Mutating a minibinder against adenosylcobinamide kinase

An arginine stands out on one strand of the target, adenosylcobinamide kinase from Eubacteriales, with hydrophobic side chains around it and a glutamate on a nearby loop. A 70-residue minibinder lays its second and third helices across this patch. Every structure and outcome described here is computed, and nothing has been measured.

Target sequence: MILVIGARASGKLDYVKSLGYSDTDIANGVLDGRKVVYNLQNVVFRDPENAPNLLDELLQKEVVVCDEVGSGVIPLERGERLAREAAGRLCIQLAKRASRVVRLVCGLATIIKE

Starting binder: SEMKPLTRAEFERFMRLMRLFRRAPEKMSDREFLEVADLQFMMYVETGDDAYKRAYQEVQAVLIRKRAAQ

Co-folded model of the target and the binder:
């Protein structure tokens, strides 16, 4: 499984397509039978307490794409803060288990694990 | 597979780049910013320590601002 992490508009979708995936391969904000999970944070945000239970299914995906969860803008409501923390913790577990970890910053891709 | 510890050479290079970031970030290349931020991200993954998360976010914020000014 390849993990792709970056801020919104950092070039994550272009990176996924450069690997040879089409729009029909990509599950956007949902977890189903498709090969690529895009916007993983949106799956987590709908049920943050369930995030740890997604790990085994996510590890079977070809590509998992997650927004880099920002810090320290306006104080978030407690539920939103917990949801962001759940997504961050899941991404740490995915990064430990992924065969490749790719970071996107300003359209610049770096492979930090393979 | 687990993340491997830094070699002495990798650690020494990281420390040099961190000193450069603190003293003269305008002298750093885009690659040097990414090298530092990526290593700090890996330390965050390995340790779970939020200090590393704040560190890589600070470094890449400087890179983002630098590129926006071009």
């Amino acid at each position: 499984m390849i993990l792709v992490i970056g801020a919104r508009a950092s070039g994550k979708l272009d990176y996924v397509k450069s690997l040879g995936y089409s729009d029909t391969d990509i599950a956007n904000g949902v977890l189903d039978g498709r090969k690529v999970v895009y916007n993983l944070q949106n799956v987590v945000f709908r049920d943050p307490e369930n995030a740890p239970n997604l790990l085994d299914e996510l590890l079977q995906k070809e590509v998992v794409v997650c927004d880099e969860v920002g810090s320290g803008v306006i104080p978030l409501e407690r539920g939103e803060r917990l949801a962001r923390e759940a997504a961050g913790r899941l991404c740490i577990q995915l990064a430990k288990r992924a065969s490749r970890v790719v970071r996107l910053v300003c359209g610049l891709a770096t492979i930090i694990k393979e | 597979s687990e993340m491997k510890p830094l070699t002495r050479a990798e650690f020494e290079r990281f420390m040099r780049l961190m000193r450069l970031f603190r003293r003269a970030p305008e002298k750093m290349s885009d690659r040097e910013f990414l090298e530092v931020a990526d290593l700090q991200f890996m330390m965050y993954v390995e340790t779970g320590d939020d200090a590393y998360k704040r560190a890589y976010q600070e470094v890449q914020a400087v890179l983002i601002r630098k590129r926006a000014a071009q």

The arginine is target R103. In the starting binder, D38 forms a salt bridge with it, F41 lies against it, and Q60 hydrogen bonds to both it and the glutamate, target E68. Binder L34, M42, Y44 and V45 add hydrophobic contacts along helix 2, while the N-terminus reaches target K113. Each mutant is built on the running best and compared with it.

The first mutant is Y56->K, which replaces a helix 3 tyrosine resting against target E68. The mutation is predicted to impair binding severely, and the binder can no longer be placed reliably. A lysine might seem a natural partner for glutamate, but target R103 is also close and may repel it.

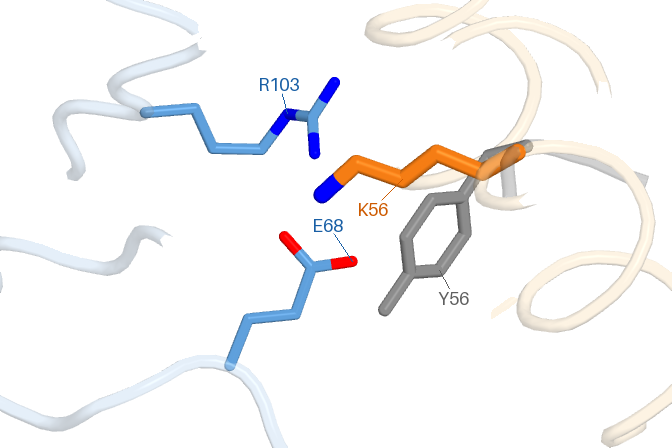
Binder Y56->K laid onto the earlier pose near target E68 and R103, with the old side chain in gray, the new one in orange and target residues in blue. The close-ups each come from a single predicted structure, whose polar contacts are dashed; the description keeps to bonds found in a majority of the models.

Y44->W changes the helix 2 ring that sits on target I92. The modelled interface improves, and this becomes the running best. The tryptophan keeps I92 and also reaches G88 and C91 on the same target helix. Glycine leaves room on a helix surface, which the broader indole probably covers better.

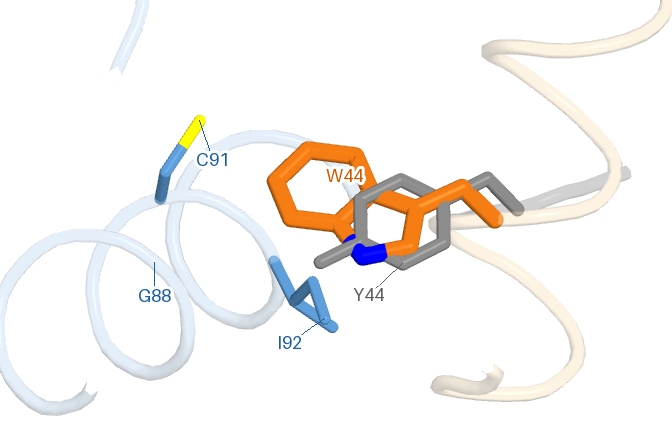
Binder Y44->W with target G88, C91 and I92.

Y56->A cuts the tyrosine beside target E68 down to a methyl group. This is predicted to impair binding. Alanine makes no lasting contact with the target, and although binder S1 now meets target K96, that apparently does not repay the lost packing on E68.

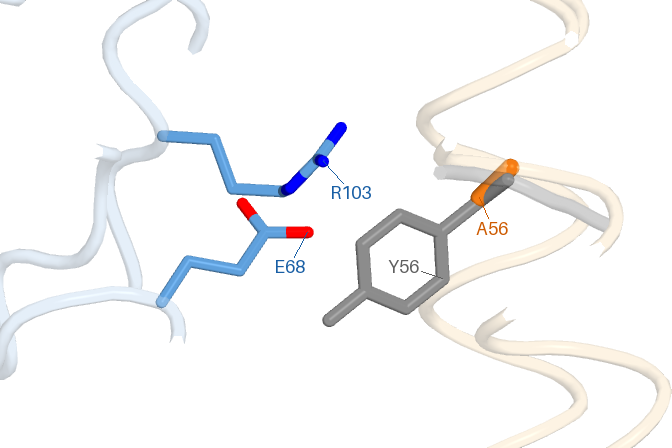
Binder Y56->A with target E68 and R103.

M3->V + I64->M alters two separate spots: binder M3 lies against target K113, and binder I64 against target V105 and C106. The modelled interface deteriorates sharply, leaving no trustworthy bound arrangement. Both mutations keep hydrophobic character while changing shape, but this pair alone cannot tell us which is responsible.

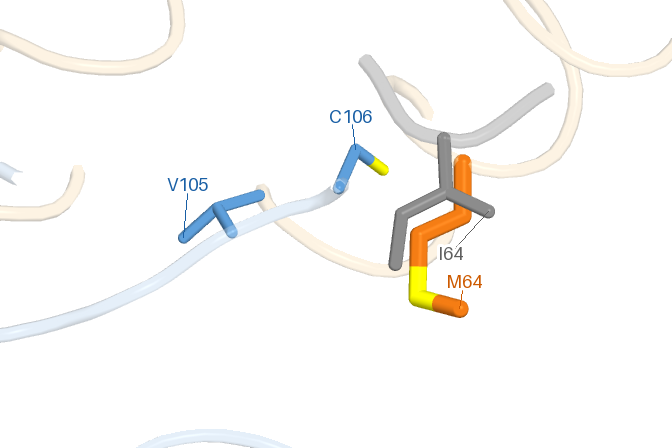
The binder's I64->M mutation with target V105 and C106.

K53->M replaces a helix 3 lysine that hydrogen bonds to the backbone of target V69. Here the modelled interface deteriorates. Methionine only grazes target V69 and G70, and contacts shift elsewhere: binder L34 and Y56 gain contacts with target R103, for example, while binder I64 loses target V105. The likely cost is a hydrogen bond given up for little packing in return.

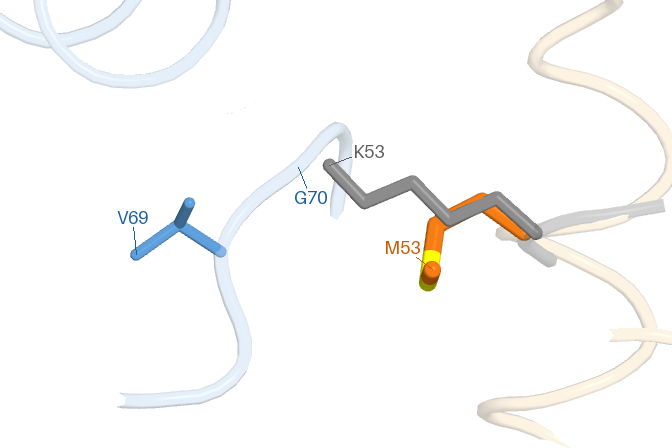
Binder K53->M with target V69 and G70.

K4->E reverses a charge in the binder's N-terminal loop, at a residue with no consistent target contact. It is predicted to impair binding greatly, and the docking becomes uncertain. The contacts do not explain this result.

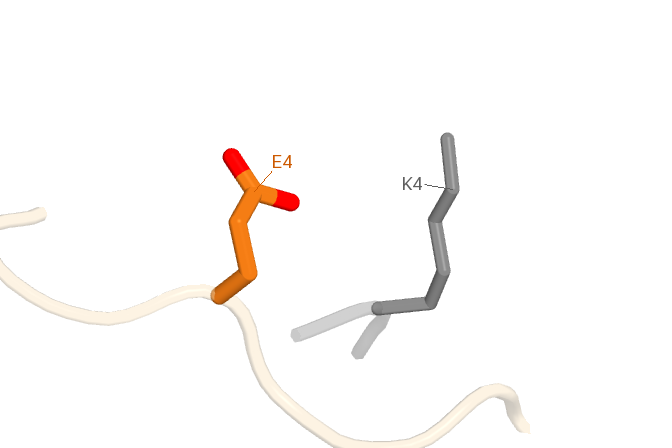
Binder K4->E laid onto the earlier pose, with no target residue near enough to draw.

In E46->D + Q60->R, the binder glutamate only brushes target K96, whereas the glutamine hydrogen bonds to target E68 and R103 and leans on V105. The modelled interface deteriorates badly, and no dependable complex emerges. An arginine placed beside target R103 is the natural suspect, on grounds of both charge and bulk, though neither mutation is tested alone.

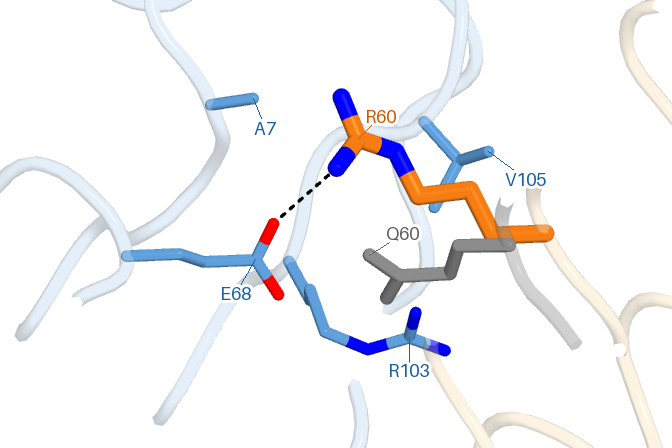
The binder's Q60->R mutation with target A7, E68, R103 and V105.

I64->A shortens the helix 3 side chain covering target V105 and C106. The change is predicted to impair binding severely. With no reliable placement to inspect, we can only infer that a methyl group is too small to cover this hydrophobic spot.

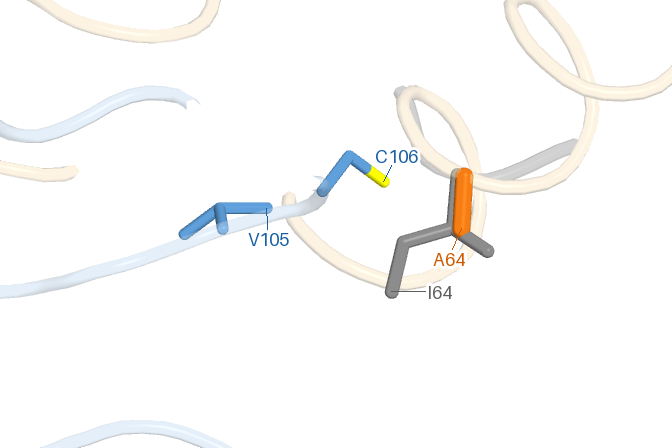
Binder I64->A laid onto the earlier pose beside target V105 and C106.

I64->M, now on its own, offers the same target residues, V105 and C106, a longer and unbranched side chain. The modelled interface deteriorates drastically, and the binder's position is again unresolved. This mutation is therefore enough to account for the earlier result with M3->V, whose own effect remains unknown. Since alanine and methionine both fare poorly, the site seems to need isoleucine's compact, branched shape.

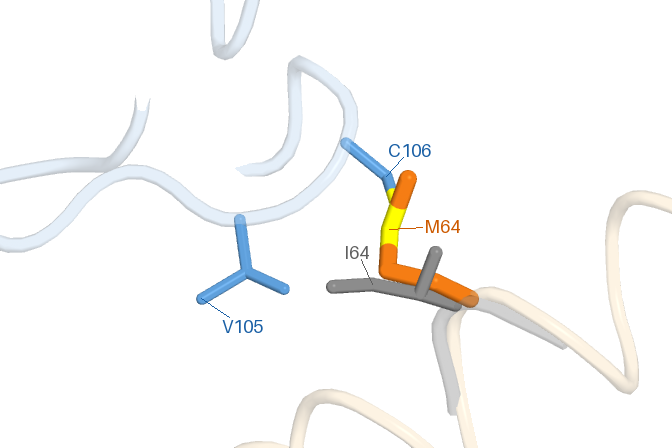
Binder I64->M laid onto the earlier pose beside target V105 and C106.

Q57->H puts a ring in place of a helix 3 glutamine that skims the target loop at V69, G70 and S71. It is predicted to impair binding strongly, with no convincing docked structure. Such light contacts hardly explain the loss, although a rigid imidazole may fit poorly so near the loop.

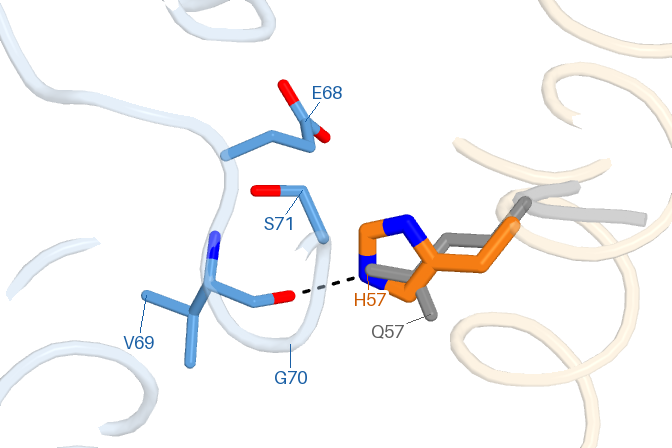
Binder Q57->H with target E68, V69, G70 and S71.

K53->M + Y56->A combines two earlier mutations, removing both the lysine's hydrogen bond to target V69 and the tyrosine's packing on target E68. The modelled interface improves, and the pair joins W44 in the running best. Binder M53 now lies against target E68, A56 makes no steady contact, and binder I64 loses target V105. Each mutation alone is unfavorable on this same background, so the gain belongs to the combination. Plausibly, removing the ring opens a space beside E68 that methionine can fill.

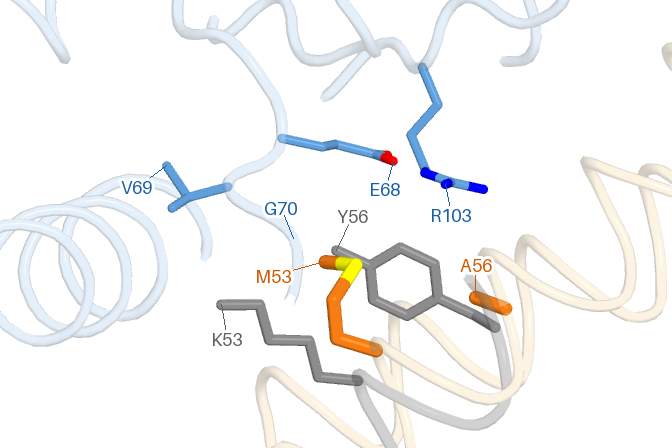
Binder K53->M + Y56->A with target E68, V69, G70 and R103.

M3->N + A37->Y makes the residue lying on target K113 polar and enlarges a helix 2 alanine that just reaches target R103. Together they are predicted to impair binding heavily, and the binder has no well-defined position. The tyrosine may crowd R103, or the asparagine may give up useful packing, but the two effects cannot be separated.

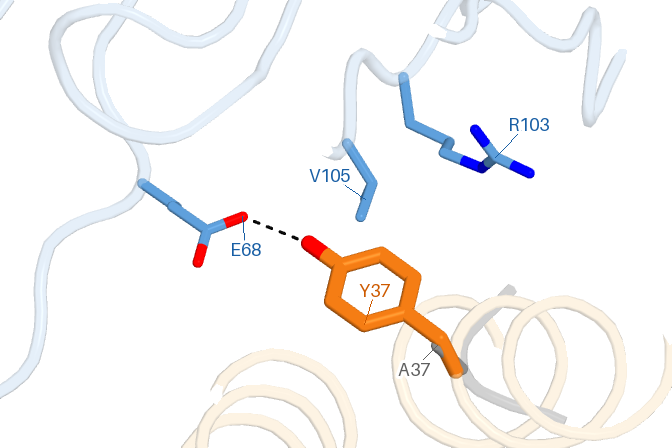
The binder's A37->Y mutation with target E68, R103 and V105.

E2->D + Q57->A shortens two lightly engaged side chains, binder E2 at the edge of target K113 and binder Q57 along the target loop from E68 to S71. The modelled interface deteriorates markedly. D2 grazes target K96 and K113, while A57 falls short of the loop. Binder M3 gains target I112, and binder R67 loses target L108. These small shifts explain little. The histidine result points toward Q57, but the aspartate may contribute too.

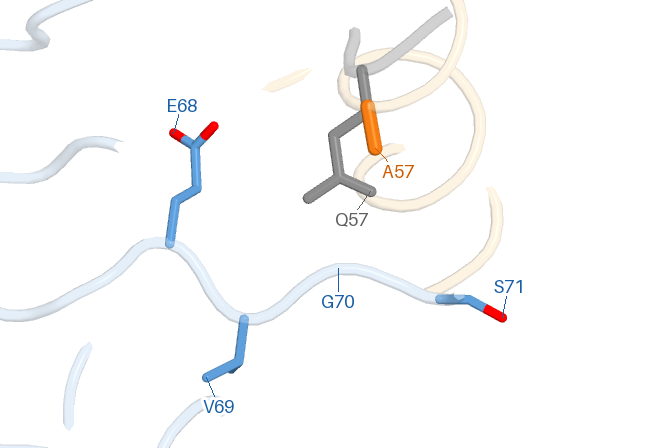
The binder's Q57->A mutation with target E68, V69, G70 and S71.

R54->K keeps the positive charge at a helix 3 position in glancing contact with target S71. Predicted binding is essentially unchanged, so the running best keeps its arginine. The lysine has no regular partner, binder M3 gains target I112, and binder F41 loses target V101. The touch on S71 appears to matter little.

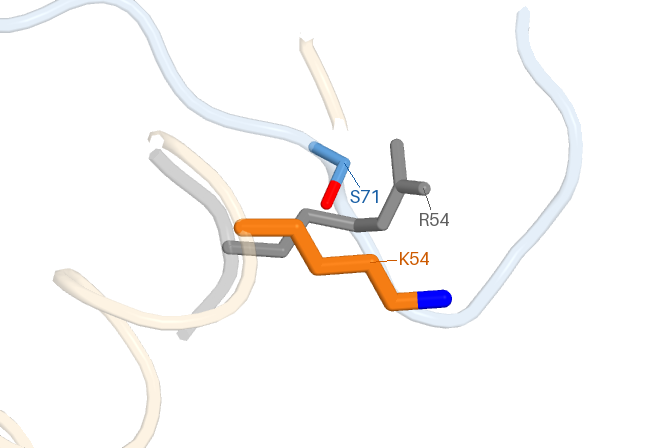
Binder R54->K with target S71.

F14->M lies in helix 1, where the phenylalanine has no sustained contact with the target. The mutation is predicted to improve binding and is carried forward. Methionine also stays clear of the target. The only new contact, binder M3 on target I112, also appears in mutants that bring no gain, so the contacts do not account for the result. An effect on the binder's own packing is possible.

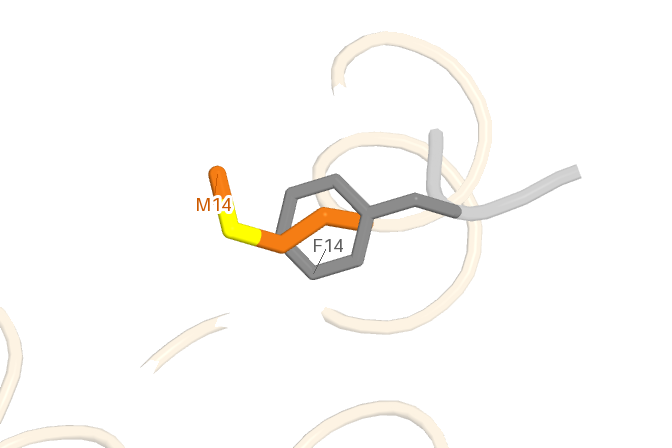
Binder F14->M, with no target residue near enough to draw.

Q60->D puts a short acidic side chain where glutamine hydrogen bonds to target E68 and R103 and rests on V105. The modelled interface improves, giving a new running best. Aspartate keeps V105 and forms a salt bridge with R103, while binder D38 loses its own bridge to that arginine. D60 also sits close to the like charge of target E68, but the new pairing apparently outweighs both costs. That reading fits the poor showing of the mutant with arginine here.

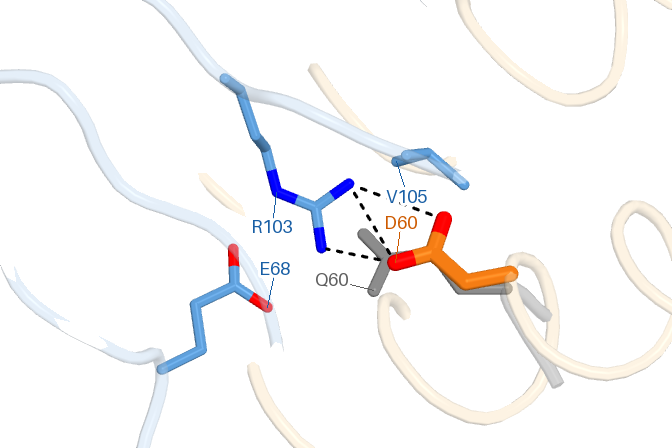
Binder Q60->D with target E68, R103 and V105.

The best design overall carries F14->M + Y44->W + K53->M + Y56->A + Q60->D, and it is predicted to bind far better than the start.

Final binder: SEMKPLTRAEFERMMRLMRLFRRAPEKMSDREFLEVADLQFMMWVETGDDAYMRAAQEVDAVLIRKRAAQ

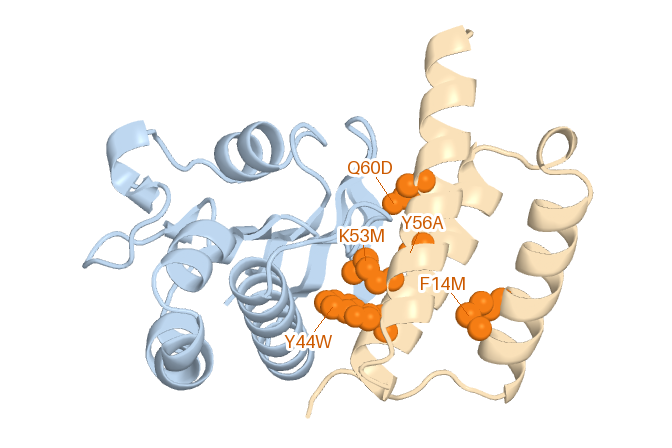
The whole final complex, with the target in pale blue, the binder in pale orange and the side chains that differ from the start as orange spheres.

Against this target, the predictions favor an acidic partner for R103 set within a broad hydrophobic face. On helix 2, binder F41 covers target I5, V101, R103 and I112, flanked by binder L34, D38, M42 and V45, though none of these binder positions is varied here. At position 44, tryptophan is preferred to tyrosine over target G88 and I92. On helix 3, the models favor aspartate at 60 for target R103, isoleucine at 64 beside target C106, and methionine at 53 against target E68, provided that alanine at 56 accompanies it. Away from the interface, methionine is preferred to phenylalanine at 14.

The predictions argue against lysine at binder position 56, against alanine or methionine at 64, and against making only one of the paired mutations at 53 and 56. Arginine at 60 and tyrosine at 37 are also suspect, though each is seen only alongside another mutation. The models also favor keeping binder K4 and Q57, so a residue that makes little contact is not necessarily free to change.